# Designing a nanobody against a YbgC/FadM family acyl-CoA thioesterase

The target was a YbgC/FadM family acyl-CoA thioesterase from Pseudomonadota.

Target sequence: MHKNFFHNVKVYYEDTDAGGIVYYANYLKFLERARTEALVTLGFNNKKIKNDFEAQIIVKSCNIEYKISAHLEDELTIRSFVKSITKTSFFMNQFIKRGEDLIVEAKVHLVFVNKEGKPMKIPDTLFQDFKPYFCDTIKL

Starting nanobody, numbered sequentially rather than by an antibody scheme: EVKLVESGGGLVQPGGSLRLSCAASGSLSSLFAVGWYRQTPGKQRDLVADITNNRATWYGDSVKGRFTISRDNTKNTVYLQMNSLKPEDTAVYYCYGFDRRNNDYWGQGTQVTVSS

This is the structural model for those sequences.
Amino acid sequence: MHKNFFHNVKVYYEDTDAGGIVYYANYLKFLERARTEALVTLGFNNKKIKNDFEAQIIVKSCNIEYKISAHLEDELTIRSFVKSITKTSFFMNQFIKRGEDLIVEAKVHLVFVNKEGKPMKIPDTLFQDFKPYFCDTIKL
Amino acid sequence: EVKLVESGGGLVQPGGSLRLSCAASGSLSSLFAVGWYRQTPGKQRDLVADITNNRATWYGDSVKGRFTISRDNTKNTVYLQMNSLKPEDTAVYYCYGFDRRNNDYWGQGTQVTVSS
């Protein structure tokens, strides 16, 4: 059984364009908030990662598909899980839904980097805390 | 503490329908998501469907289009409508939920058997 992370977002005026729908680039912000809240669920945050490990998590790539538009005051749920994890990287799948409607599907490649910006080993404590959230297709 | 109690399991013919209910003893609204997992002997539990407090829904691939999950906060109950049932749907169905702190809550399970 694989656990998932969930995060709710309400669409405000600042998220929409002149046509009244969410501006496509703002979905990346919703996805990032969901990933930050996943760290919080595990007892971490970006400041703790920097202070405790002299490190940060950066996005190396993002593949995003926009299925249906979201509108002002829509209530969205972002579902996130870890597809796979390597020594230095997380591969996460993220889905944004409004009720039954799939709004966005994304695949995100995240890298753990040191203060010089070079990839570094994911700390063992963080790796173990993410482990229950694998949709594991590769045995570690 | 939330307790989840399933009902509505039983024996049904292939192509038939069944409705499972999951009643929460605490407030259902305290759960971020509630849903159903199923287990056949010797296998791990598989997601059947879940629904969030914002009513976002997810379905396992094998049940999508045949099963419908719904959530009634006023009745403190989650429902799973199972249509077009197949023998491979035979399993123990567990109500499952978790809160914002990621604490897990499991029901006791209810048997669903699809056979002629």

Every structure and binding outcome described here was computed, not measured.

## 1. N54D

Binder N54, in CDR2, lay against target N8 and hydrogen-bonded to it. With N54D, engagement with the target was predicted to be severely impaired. No reliable bound arrangement emerged. The new negative charge may have been repelled by nearby target E75.

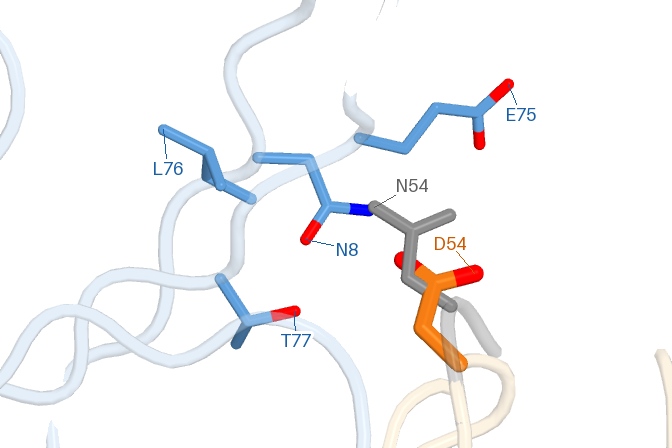
N54D near target N8, E75, L76 and T77, with the old side chain gray, the new one orange and target residues blue. These views use one predicted model apiece and draw its polar contacts as dashes; only those that persist from model to model count as bonds in the text.

## 2. N54F

N54F replaced the same amide, and its bond to target N8, with an aromatic ring. Predicted binding improved, and this variant became the current lead. F54 rested against target N8, E75 and L76, so broader contact may have outweighed the lost hydrogen bond.

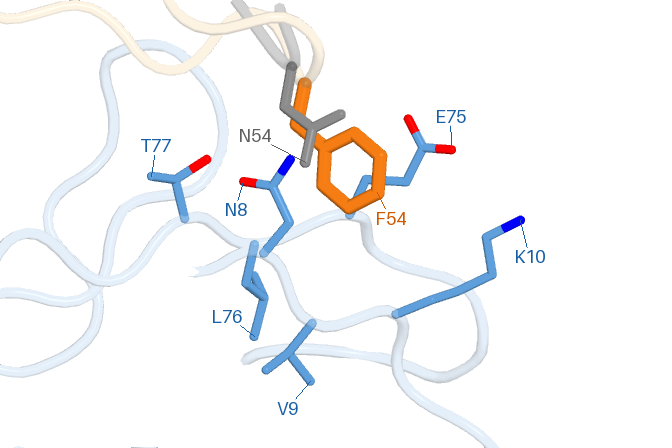
N54F beside target N8, V9, K10, E75, L76 and T77.

## 3. Y59F

Binder Y59, in CDR2, only grazed target E100, K139 and L140. The Y59F variant was modelled to bind no differently and was not kept. F59 still brushed K139, and the missing hydroxyl apparently mattered little at this edge.

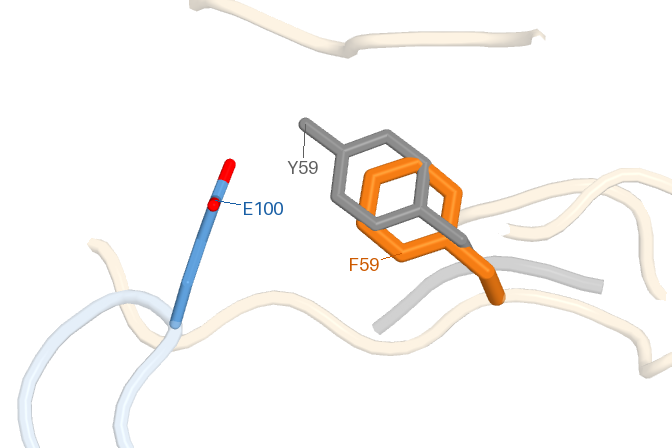
Y59F with target E100.

## 4. W58D

Binder W58, in CDR2, spread across target F6, T77, R79, K97 and L140. The W58D mutant looked like a step backward in predicted binding. D58 formed a salt bridge with R79 but gave up the other partners. Elsewhere, binder A33 met target F6, while binder D61 left target K139. A charge pair probably could not replace the broad indole surface.

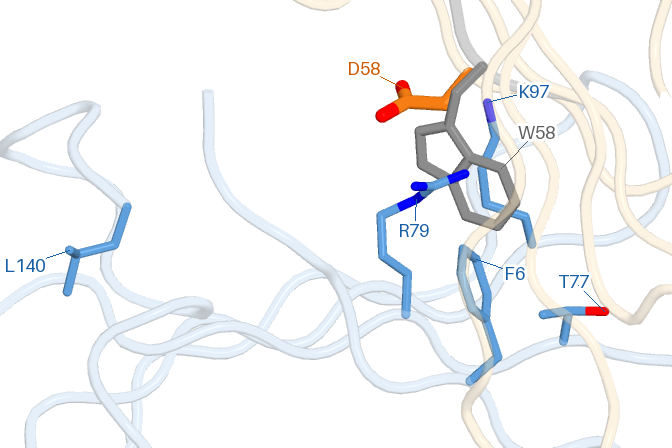
W58D among target F6, T77, R79, K97 and L140.

## 5. N53Y

Binder N53, in CDR2, hydrogen-bonded to target N8. N53Y was predicted to bind more loosely than the current lead. The tyrosine found no lasting target contact, suggesting that a useful bond had been surrendered for nothing.

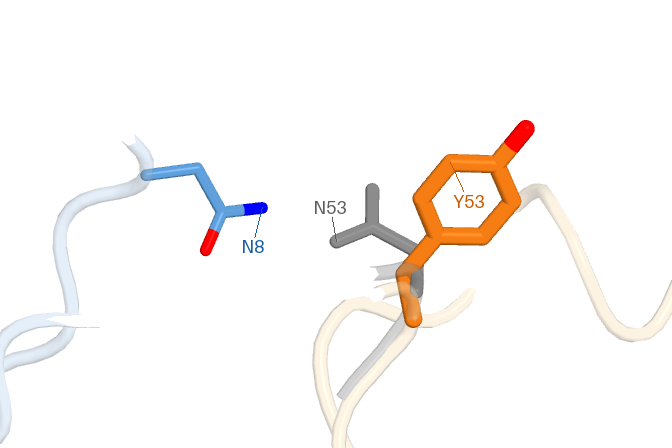
N53Y with target N8.

## 6. F98Q

Binder F98, in CDR3, leaned against target F6. With F98Q, engagement was predicted to be enhanced, and the variant became the current lead, retaining F54.

Q98 kept the F6 contact and added a hydrogen bond to the backbone of target N4. Binder A33 also met F6, and binder N102 gained hydrogen bonds to target K3 and T41, although binder W58 and D61 lost touch with target F6 and K139, respectively. Glutamine probably suited a spot where an aromatic ring adjoined an available backbone group, since it could engage both.

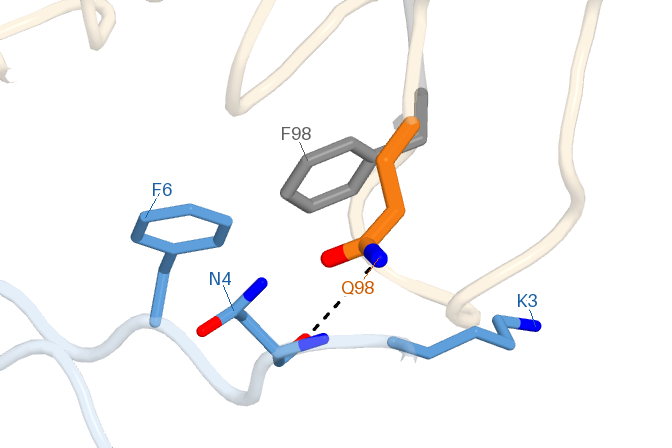
F98Q near target K3, N4 and F6.

## 7. F54R

Binder F54 now contacted target N8 and E75. When F54R was introduced, predicted binding held steady, and phenylalanine stayed. R54 kept both contacts and formed a salt bridge with E75, while binder T52 lost its hydrogen bond to target T77. These changes may have cancelled, or an exposed salt bridge may simply have been worth little.

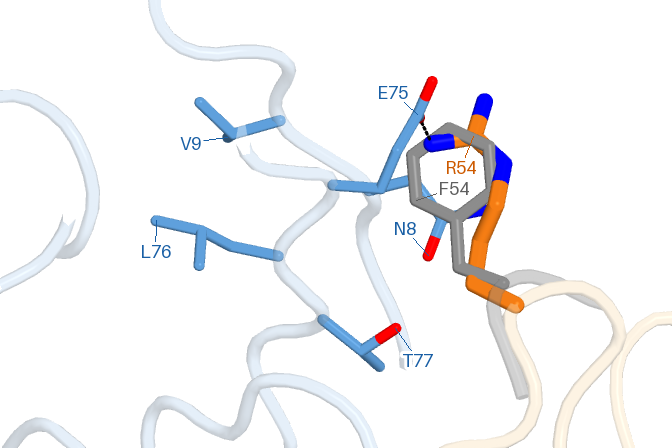
F54R beside target N8, V9, E75, L76 and T77.

## 8. F54N

F54N exchanged the ring lying against target N8 and E75 for the original asparagine, this time with Q98 present. The modelled interface bound about as well, and the current lead stood. N54 recovered its hydrogen bond to N8, while binder N102 lost its bond to target T41. Phenylalanine's earlier advantage therefore seemed to depend on the rest of the binder, for reasons the contacts did not reveal.

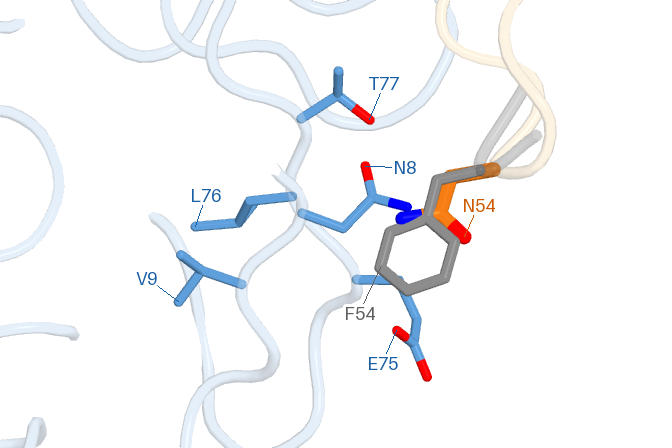
F54N beside target N8, V9, E75, L76 and T77.

## 9. D50R

Binder D50, in CDR2, formed a salt bridge with target R79. The D50R mutant looked like a major setback in the predictions. The complex could not be modelled with confidence, plausibly because a bulky positive side chain now faced another arginine.

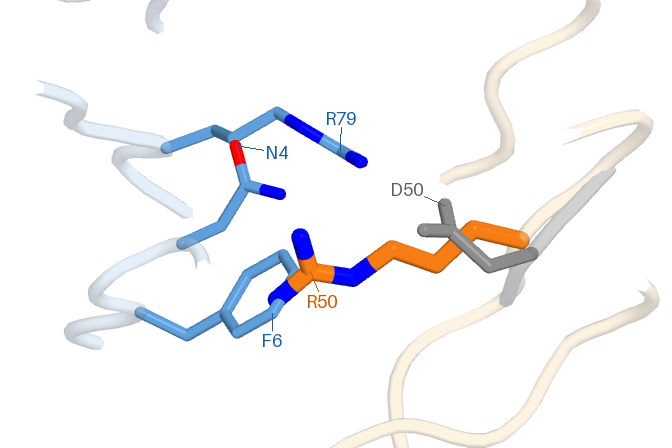
D50R, superimposed on the earlier design's pose, with target N4, F6 and R79.

## 10. R55Q

Binder R55, in CDR2, made only glancing contact with target G99. R55Q was computationally indistinguishable from the current lead and was not adopted. Q55 remained just as marginal, so the positive charge seemed to contribute little.

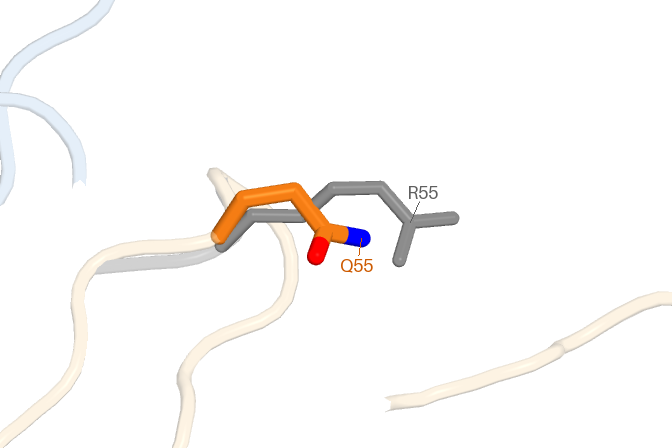
R55Q, with no target residue close enough to be drawn.

## 11. N102D

Binder N102, in CDR3, made a backbone hydrogen bond with target K3, bonded to T41 and Y133, and rested against T41. With N102D, engagement was expected to be preserved, and asparagine stayed. D102 added a salt bridge with K3 and closer contact with Y133, but lacked the hydrogen bond to T41. The trade appeared roughly even.

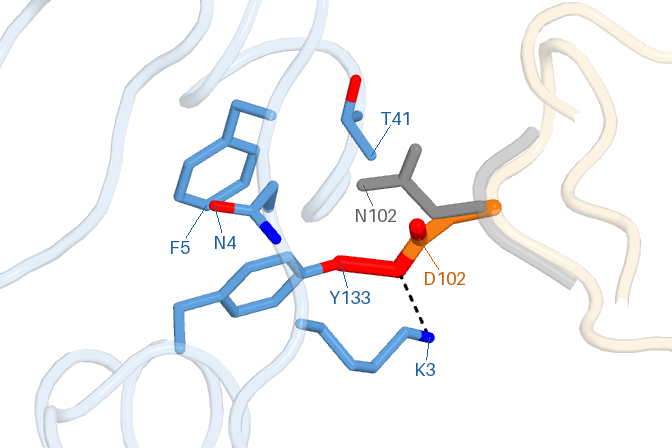
N102D among target K3, N4, F5, T41 and Y133.

## 12. T52N

Binder T52, in CDR2, nestled against target F6 and T77 and hydrogen-bonded to T77. When T52N was introduced, predicted binding declined sharply. N52 bonded to both N8 and T77, but it lost contact with F6, as did binder Q98. Binder N102 also lost its bond to target T41. Threonine's compact, methyl-bearing branch probably fitted against F6 in a way that an extra polar bond could not make up for.

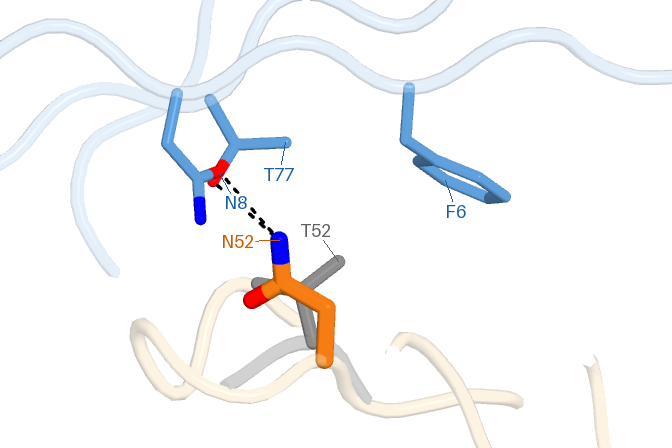
T52N near target F6, N8 and T77.

## 13. F32I

Binder F32, in CDR1, lay along target F6, H7 and N8. The F32I variant was modelled to bind better and became the current lead, retaining F54 and Q98. I32 touched F6 and N8 but not H7, and binder N102 lost its hydrogen bond to target T41. The contacts alone did not explain the gain, though the smaller hydrophobic side chain may have fitted more comfortably.

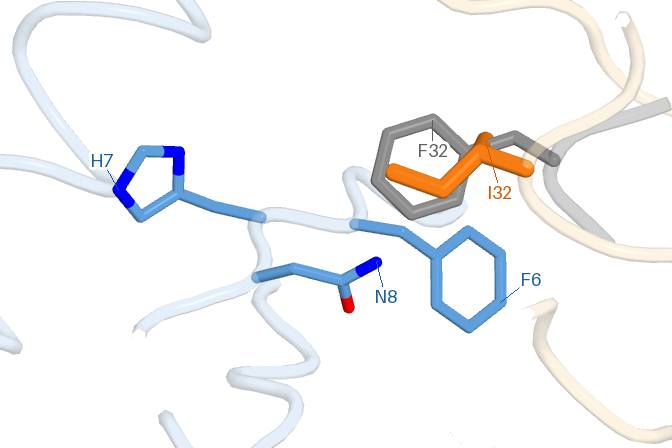
F32I along target F6, H7 and N8.

## 14. F54Y

Binder F54 still lay against target N8 and E75. The F54Y mutant looked like a wash in predicted binding and was not kept. Y54 also reached L76, but its hydroxyl made no hydrogen bond to the target, which may explain the lack of benefit.

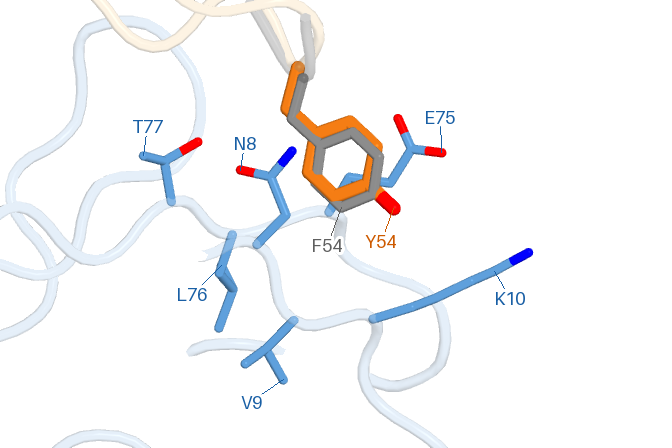
F54Y beside target N8, V9, K10, E75, L76 and T77.

## 15. D50R

D50R was tried again, now with I32 present, replacing the aspartate paired with target R79. Predicted binding was far looser than for the current lead. Once more no dependable complex emerged, consistent with repulsion or crowding at R79.

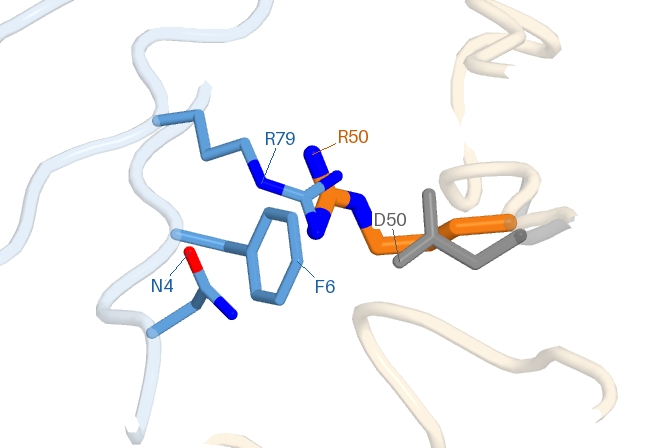
D50R, overlaid on the earlier design's pose, with target N4, F6 and R79.

## The final design

The best design carried F32I, N54F and F98Q. It had a confidently modelled interface and was predicted to bind far better than the starting nanobody.

Final sequence: EVKLVESGGGLVQPGGSLRLSCAASGSLSSLIAVGWYRQTPGKQRDLVADITNFRATWYGDSVKGRFTISRDNTKNTVYLQMNSLKPEDTAVYYCYGQDRRNNDYWGQGTQVTVSS

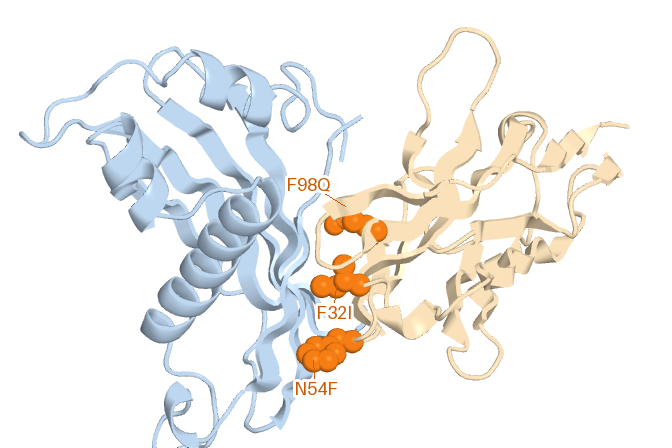
The final complex, with the target pale blue, the binder pale orange and side chains that differ from the start as orange spheres.

## What this target wanted from a binder

The predictions favored close contact around target F6, supplied by binder I32, A33, T52 and Q98. They preferred a compact hydrophobic residue at binder position 32, threonine at 52, and a side chain at 98 able to reach the target N4 backbone. CDR2 also needed D50 opposite target R79, N53 bonded to N8, and the broad W58 ring across T77, R79 and K97.

Binder position 54 accepted aromatic, amide and positive side chains, while 55, 59 and 102 each tolerated the one mutation tried. Other modelled contacts went untested, including binder T57 with target K97 and G99, binder D104 with target K3, and framework Y37, Q44 and W106 with target M1.

The predictions argued most strongly against arginine at binder position 50, aspartate at 54 and asparagine at 52, and also against aspartate at 58 and tyrosine at 53. None of the newly formed salt bridges improved predicted binding, so the models favored preserving the existing charge pair at R79 and refining the fit around F6.